The site on this archaeal RNA-binding protein posed a mixed chemical problem. Apolar side chains from strands, loops and a helical segment lay alongside acidic residues and a lysine, so a binder had to cover hydrophobic surface while leaving nearby polar groups either solvated or paired. The binder was a nanobody (VHH), and the target sequence may represent a single domain of the protein.

Target sequence: MNKLTIGSKCVIYSVASHDSIMKTTGIFRGFVALGEDTSLSIELGEEHGELKGKIRLIPMGSIAAVDVIELAEEEEEEDEGEKIYYS

Starting nanobody: QVQLQESGGGLVQAGGSLRLSCTTSGFTFSVLSISWFRQAPGEEREFVGAINVLFDYTDYADSVKGRFTISRDNAKNTFYLQMNSLKTEDTAVYYCAKEQRLGFTRNPNAYDYWGQGTQVTVSS

The two are predicted to dock like this:
Amino acid sequence: MNKLTIGSKCVIYSVASHDSIMKTTGIFRGFVALGEDTSLSIELGEEHGELKGKIRLIPMGSIAAVDVIELAEEEEEEDEGEKIYYS
Amino acid sequence: QVQLQESGGGLVQAGGSLRLSCTTSGFTFSVLSISWFRQAPGEEREFVGAINVLFDYTDYADSVKGRFTISRDNAKNTFYLQMNSLKTEDTAVYYCAKEQRLGFTRNPNAYDYWGQGTQVTVSS
């Protein structure tokens, strides 16, 4: 397994302020660019209670570890990476 | 012992191309993300670009976007910076760098591991 696919269920461990670790459980939904930096978009799971179904943006530079709980299938992935080959 | 080592620098005419390599060794896990920085004399280190293969994501500074491409070899221990359409403004020492964490950021102060650098000189 060489890539975390969009739609995968995962736990993201990220560094928050004051050296604490934030644990985010949910579905990886893609990337959001904020200025010059990029965040992951995670749809929060039941583990987050009232926030279930909401989106958490996690700065890519803060990610310490990722647990892959369930990898989404790639068989339905179109050739998006190759179709964006600018030519 | 954890090491990053750049190679492939040299002298090239404007409009030319060069490919730099960053070889990683001594890490306990496969290296999934590498960032490239550059530094001209008297300047601060400047972000060039980064790749994260876990998330299949690349990012490039505006000044190099469309001209530079970052990739990784199949052995997963070498990363490349392909530099095309080189300009004299690209003249710098190029460094590869890695955070202890899985991701990347454009801030050079977040990086724990650095190579020694390789000189790229673009003549007019």

All structures and binding effects described here were computed, and experiments might give different results. The starting design met the target through CDR2, near target K3, L4, F31 and T38, and through CDR3, mainly near target E36 and the stretch from M60 to A65. Each mutant was made from and compared with the baseline, meaning the best design up to that point.

## Mutant 1

S30->P + Q100->N + R101->G was predicted to boost binding and became the baseline. In CDR3, R101 had rested against target V15, S62, I63 and A64, whereas G101 only grazed I63. Farther along the loop, binder T105 and the backbone of binder R106 gained hydrogen bonds to target D37. Glycine may have let the loop settle toward this acidic residue, although no replacement was isolated. Binder positions 30 and 100 had no persistent target contact before or after.

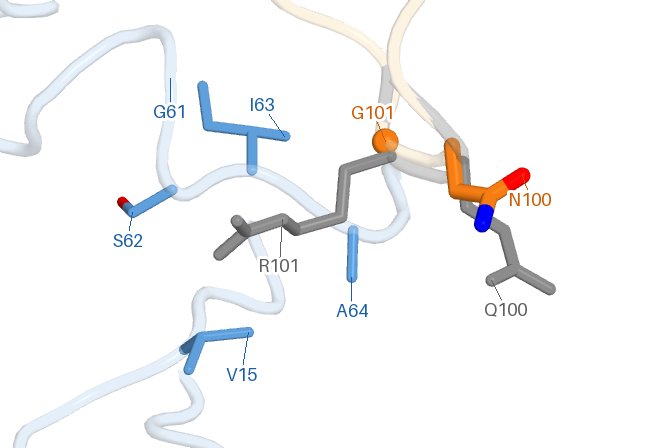
Binder R101->G and Q100->N with target V15, G61, S62, I63 and A64, showing old side chains in gray, new ones in orange and target residues in blue. Only one of the repeated predictions is pictured each time, with dashes for its possible hydrogen bonds; some don't hold up in repeat predictions, and the text doesn't count them.

## Mutant 2

F104->Y + R106->K was predicted to be strongly deleterious. Binder F104 had contacted target M60 and shared a backbone hydrogen bond with target G61, while binder R106 had engaged target E36 and D37. The mutant could not be placed reliably. Both replacements looked conservative, but tyrosine adds a hydroxyl that is costly to bury, and lysine lacks the planar array of hydrogen-bond donors found in arginine. Either could have mattered.

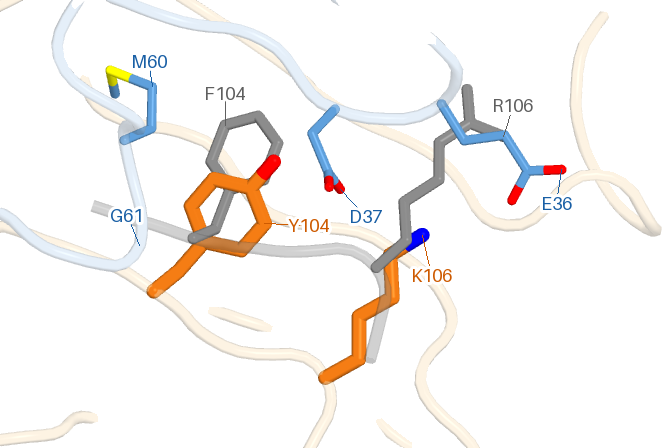
Binder F104->Y and R106->K with target E36, D37, M60 and G61.

## Mutant 3

The CDR1 replacement L32->I was predicted to be beneficial and was carried forward. Neither residue made lasting contact with the target, so the contacts did not explain the gain. The beta-branched side chain may have altered how CDR1 supported the neighbouring loops.

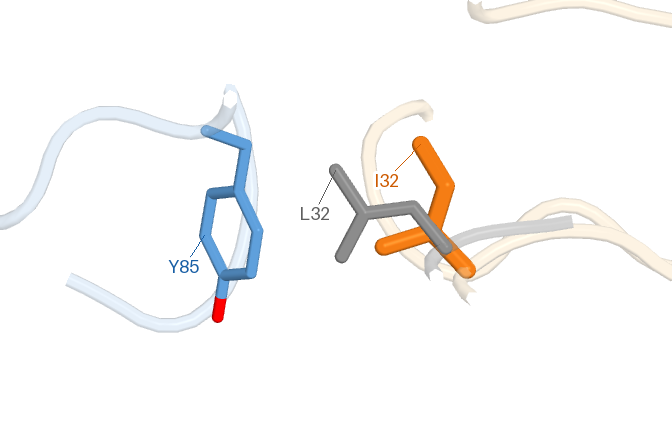
Binder L32->I with target Y85.

## Mutant 4

F29->G, also in CDR1, was predicted to diminish binding and was not retained. This position likewise lacked a stable target contact in either form. Phenylalanine here commonly tucks into the body of a nanobody, so glycine may have left a cavity and loosened the loop.

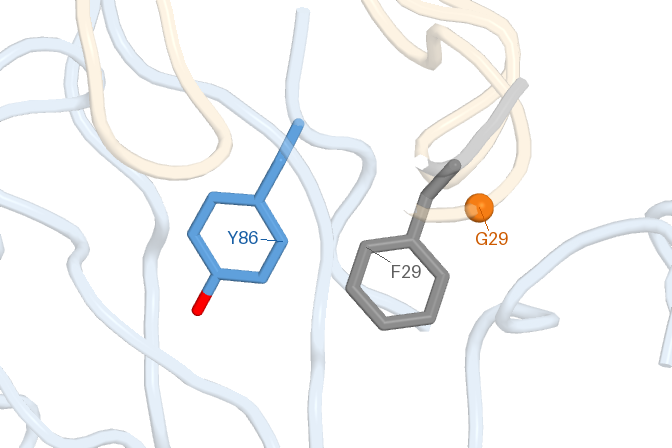
Binder F29->G with target Y86.

## Mutant 5

For R106->Y alone, the prediction was greatly diminished binding. Tyrosine still lay against target E36 and D37, but the hydrogen bonds that R106 had made to them disappeared. Binder F55 also lost target V66, and a new hydrogen bond from binder D59 to target T38 did not compensate. This acidic edge appeared to favor hydrogen bonding and positive charge over simple coverage by a ring.

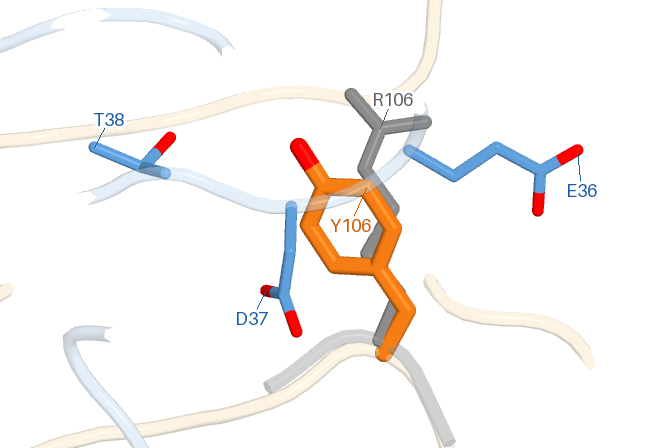
Binder R106->Y with target E36, D37 and T38.

## Mutant 6

Y57->Q + D59->H + T105->Y was predicted to be highly deleterious, and the resulting complex was uncertain. Binder Y57 had covered target F31, T38 and M60 while hydrogen bonding to T38. Glutamine can form hydrogen bonds but offers no aromatic face. Binder T105 had bonded to target D37, and binder D59 had only brushed target E36. Loss of the ring or the threonine was a plausible cause, but the effects could not be separated.

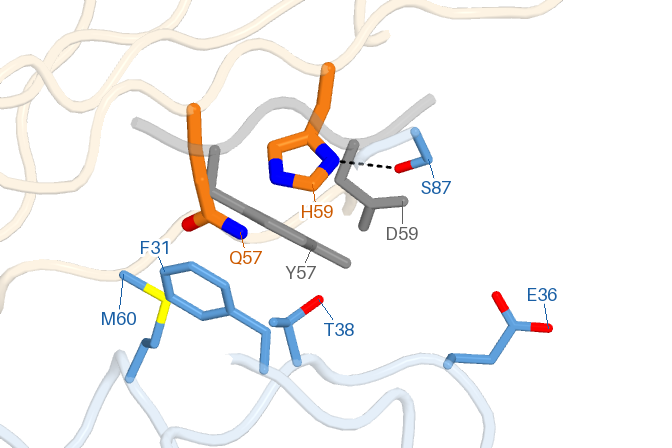
Binder Y57->Q and D59->H with target F31, E36, T38, M60 and S87.

## Mutant 7

In CDR2, F55->P + D56->F was predicted to diminish binding sharply. Binder F55 had nestled among target L4, F31, L40, M60, I63 and V66, and binder D56 had formed a salt bridge with target K3. No dependable binding mode emerged for the mutant. Proline probably could not fill the hydrophobic pocket, and a phenylalanine one position along had no charge to offer the lysine.

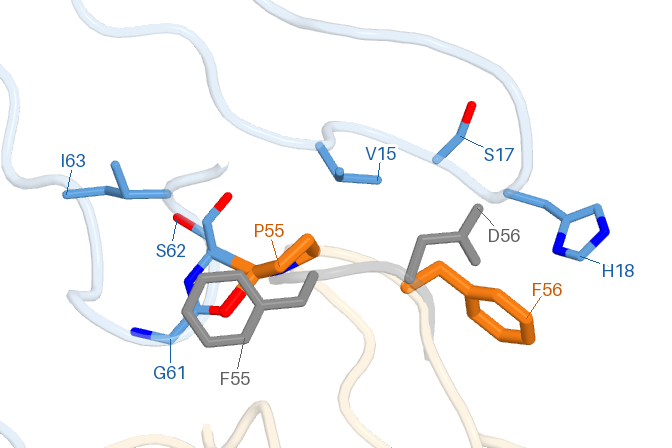
Binder F55->P and D56->F with target V15, S17, H18, G61, S62 and I63, the old binder superposed on the new pose.

## Mutant 8

Y57->E + G101->P was predicted to be severely deleterious, leaving the binder's position unresolved. Glutamate put a charge where the tyrosine ring had met target F31, T38 and M60, a largely apolar setting. Proline restricted the CDR3 backbone where glycine had skimmed target I63. Either the cost of desolvating the charge or a change in loop shape could have been responsible.

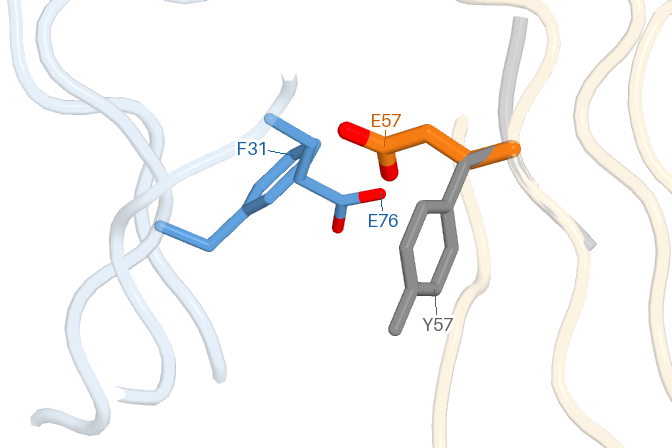
Binder Y57->E with target F31 and E76, the old binder superposed on the new pose.

## Mutant 9

V53->H + E99->L was predicted to boost binding, and both replacements entered the baseline. Binder E99 had made only marginal contact with target G61, whereas L99 sat against it. Because glycine has no side chain, it exposes backbone that leucine may cover at a lower desolvation cost than glutamate. Binder H53, like the valine before it, only brushed target N2 and K3. The contacts therefore pointed to position 99, though neither replacement was tested alone.

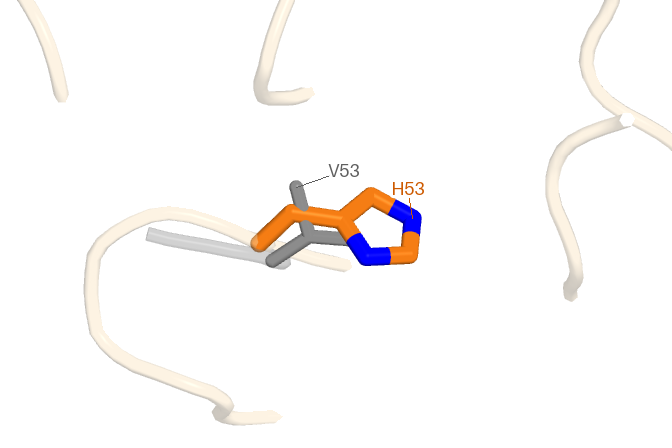
Binder V53->H, with no target residue near enough to be drawn.

## Mutant 10

With G103->F + R106->Y, binding was predicted to diminish greatly, and no reliable complex was obtained. Binder G103 had lightly touched target M60, G61 and I63, where a ring might not fit. However, R106->Y had already been strongly deleterious in the predictions, removing hydrogen bonds to target E36 and D37, so this mutant said little about position 103 itself.

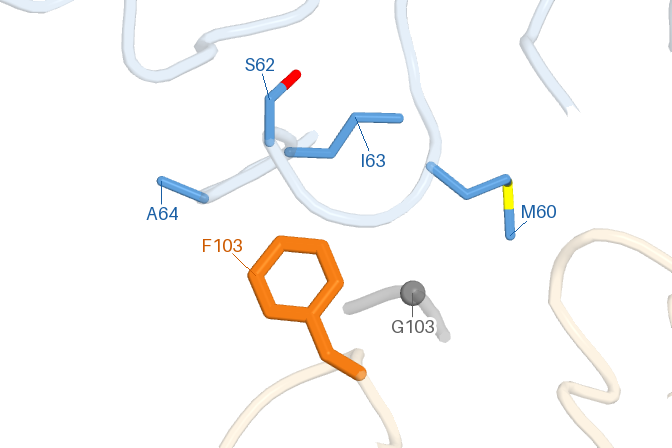
Binder G103->F with target M60, S62, I63 and A64.

## Mutant 11

The single replacement G103->R was predicted to be strongly deleterious. The binder no longer adopted a well-defined position. Although G103 had made little contact itself, it lay between binder L102 and F104, whose backbones bonded to target I63 and G61, respectively. A long, charged side chain may have prevented that close approach.

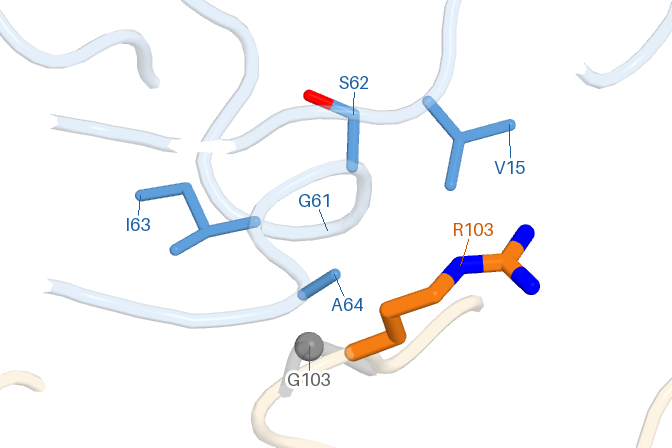
Binder G103->R with target V15, G61, S62, I63 and A64, the old binder superposed on the new pose.

## Mutant 12

L54->P was predicted to diminish binding substantially. The backbone hydrogen bond with target L4 survived, presumably through the carbonyl, since proline has no amide hydrogen. Packing against target K3 was lost, however, and target M60 now contacted binder N52 in place of binder Y57. These shifts suggested that proline had distorted CDR2 beyond the replaced position.

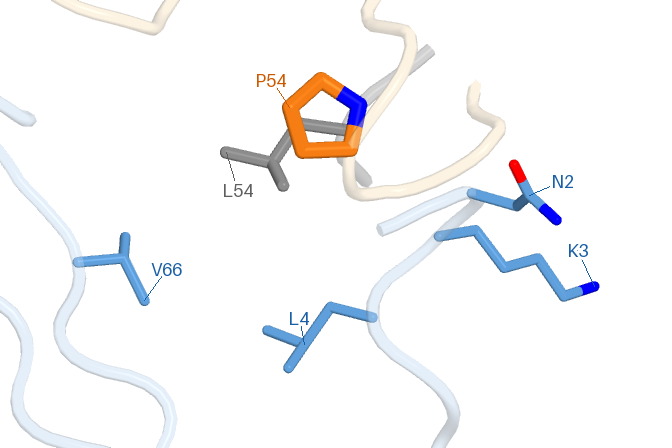
Binder L54->P with target N2, K3, L4 and V66.

## Mutant 13

For L102->F + F104->Y, a large deleterious effect was predicted. Both binder positions kept their backbone hydrogen bonds, and Y104 stayed against target M60 while adding a hydrogen bond to target T38. However, L102 had spanned target I63, A64, A65 and V66, whereas F102 packed against A65 alone, and binder F55 lost V66. The rigid ring may have fitted this surface less well than branched leucine, though a cost from Y104 could not be excluded.

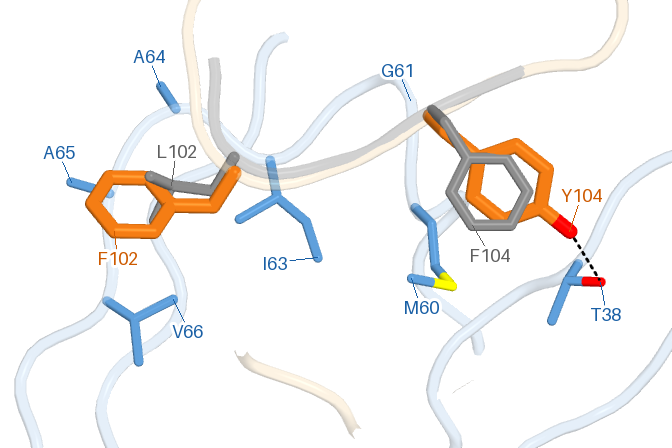
Binder L102->F and F104->Y with target T38, M60, G61, I63, A64, A65 and V66.

## Mutant 14

G101->R + L102->G + R106->K was predicted to diminish binding severely, and the binder could not be positioned with confidence. The combination removed the leucine that had covered target I63 through V66 and altered the residue bonded to target E36 and D37. Binder R101 had been compatible with the starting interface, which made the other replacements likelier causes, but their individual effects remained unknown.

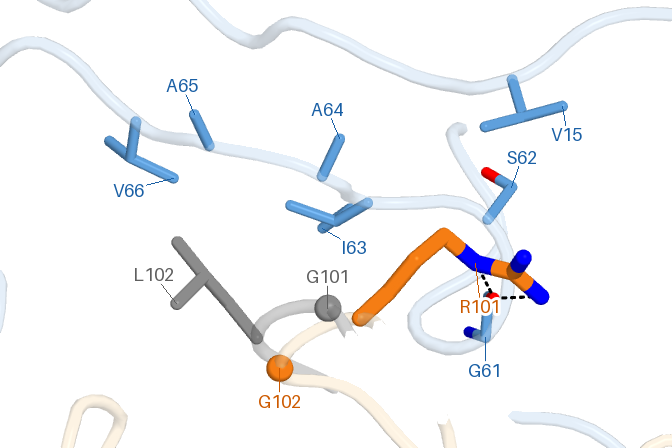
Binder L102->G and G101->R with target V15 and G61 through V66.

## Mutant 15

F55->M + G101->M was predicted to be highly deleterious. Binder M101 reached target V15, G61, S62, I63 and A64, much more surface than glycine had, and binder N52 gained target M60. Binder M55, however, retained only F31 and L40 of the target pocket, and binder L102 lost target V66. Added contact at position 101 apparently could not offset a poorly filled pocket, and may itself have displaced CDR3.

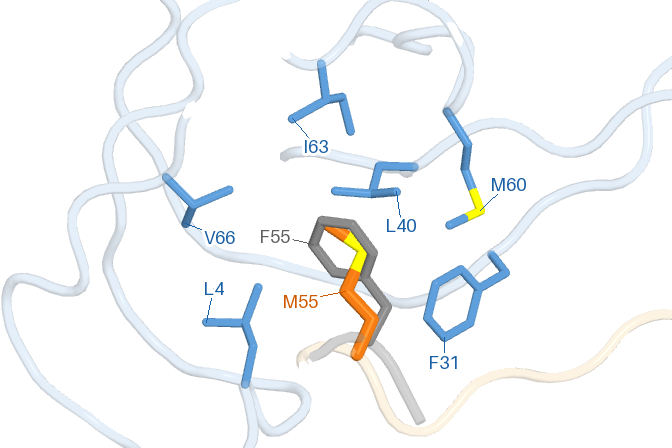
Binder F55->M with target L4, F31, L40, M60, I63 and V66.

## Mutant 16

G103->S was predicted to diminish binding greatly. Glycine had only grazed target M60, G61 and I63, yet even this small side chain left the binding mode uncertain. Together with the arginine result, this suggested that the position either had no room for a side chain or needed backbone angles that only glycine adopts easily.

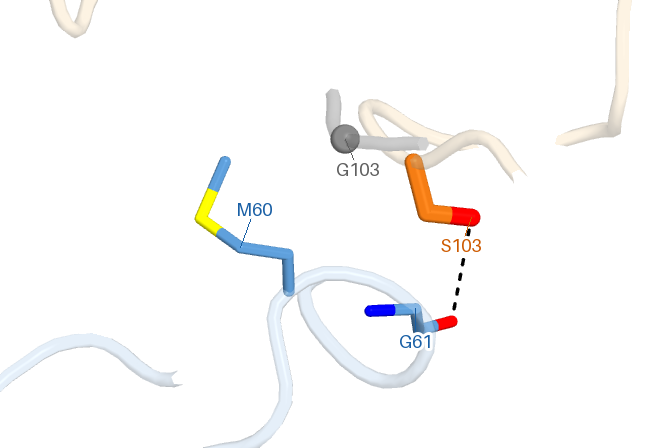
Binder G103->S with target M60 and G61.

## Mutant 17

On its own, L102->D was predicted to be strongly deleterious. Aspartate kept the backbone hydrogen bond with target I63 but lost the packing along I63 through V66. New contacts from binder H53 to target M1, and from binder L54 to target L4 and V66, did not make up the difference. Backbone pairing thus seemed insufficient without an apolar side chain to cover this hydrophobic stretch.

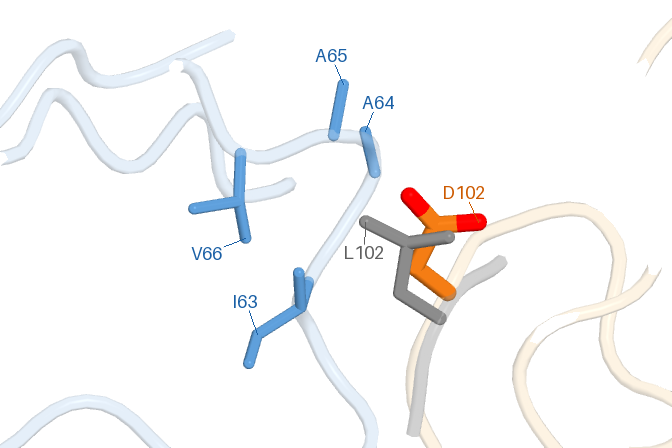
Binder L102->D with target I63, A64, A65 and V66.

## Mutant 18

For F55->S + D59->R, sharply diminished binding was predicted, with no trustworthy placement of the binder. Small, polar serine was unlikely to fill the pocket around target L4, F31 and L40, consistent with the other mutants that replaced F55. Binder D59 had lain at the fringe near target E36, although an effect of arginine there could not be ruled out.

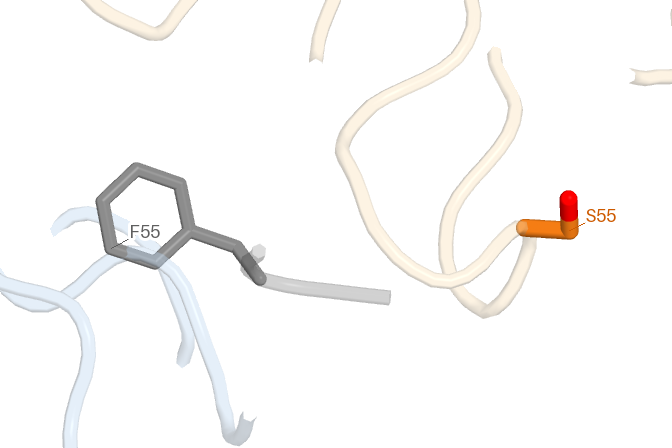
Binder F55->S, with the old binder superposed on the new pose and no target residue near enough to be drawn.

## Final design and preferences of the site

The best design overall was mutant 9, which carried S30->P + L32->I + V53->H + E99->L + Q100->N + R101->G. Together, these replacements were predicted to boost binding greatly over the start, and the interface was modelled with confidence.

Final nanobody: QVQLQESGGGLVQAGGSLRLSCTTSGFTFPVISISWFRQAPGEEREFVGAINHLFDYTDYADSVKGRFTISRDNAKNTFYLQMNSLKTEDTAVYYCAKLNGLGFTRNPNAYDYWGQGTQVTVSS

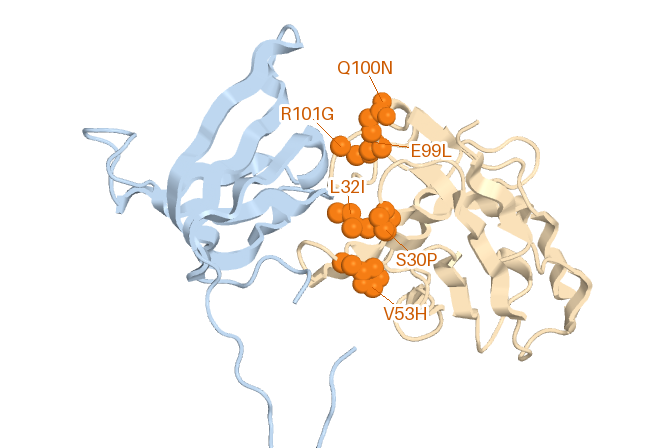
The whole final complex, with the target in pale blue, the binder in pale orange and side chains that differ from the start as orange spheres.

The predictions favored a hydrophobic centre held by backbone hydrogen bonds, with complementary charges at its edges. In CDR2, this meant aromatic F55 in the pocket formed by target L4, F31, L40, M60, I63 and V66, with Y57 covering target F31 and M60 and bonding to T38. Binder L54 paired with the backbone of target L4, and acidic D56 matched target K3. In CDR3, aliphatic L102 covered target I63 through V66, glycine occupied position 103, and F104 lay against target M60. Binder T105 and R106 supplied hydrogen bonds to the acidic edge at target E36 and D37. Single replacements supported the preferences at binder positions 54, 102, 103 and 106, while the others rested on contacts and combined replacements.

The predicted gains came from around this core, in mutants that included glycine at binder position 101, leucine at 99 and isoleucine at 32. The predictions argued against proline at 54, loss of the rings at 29, 55 or 57, a charge or a ring at 102, any side chain at 103, and replacement of R106. They favored preserving the fit of F55 and L102 over adding contacts elsewhere.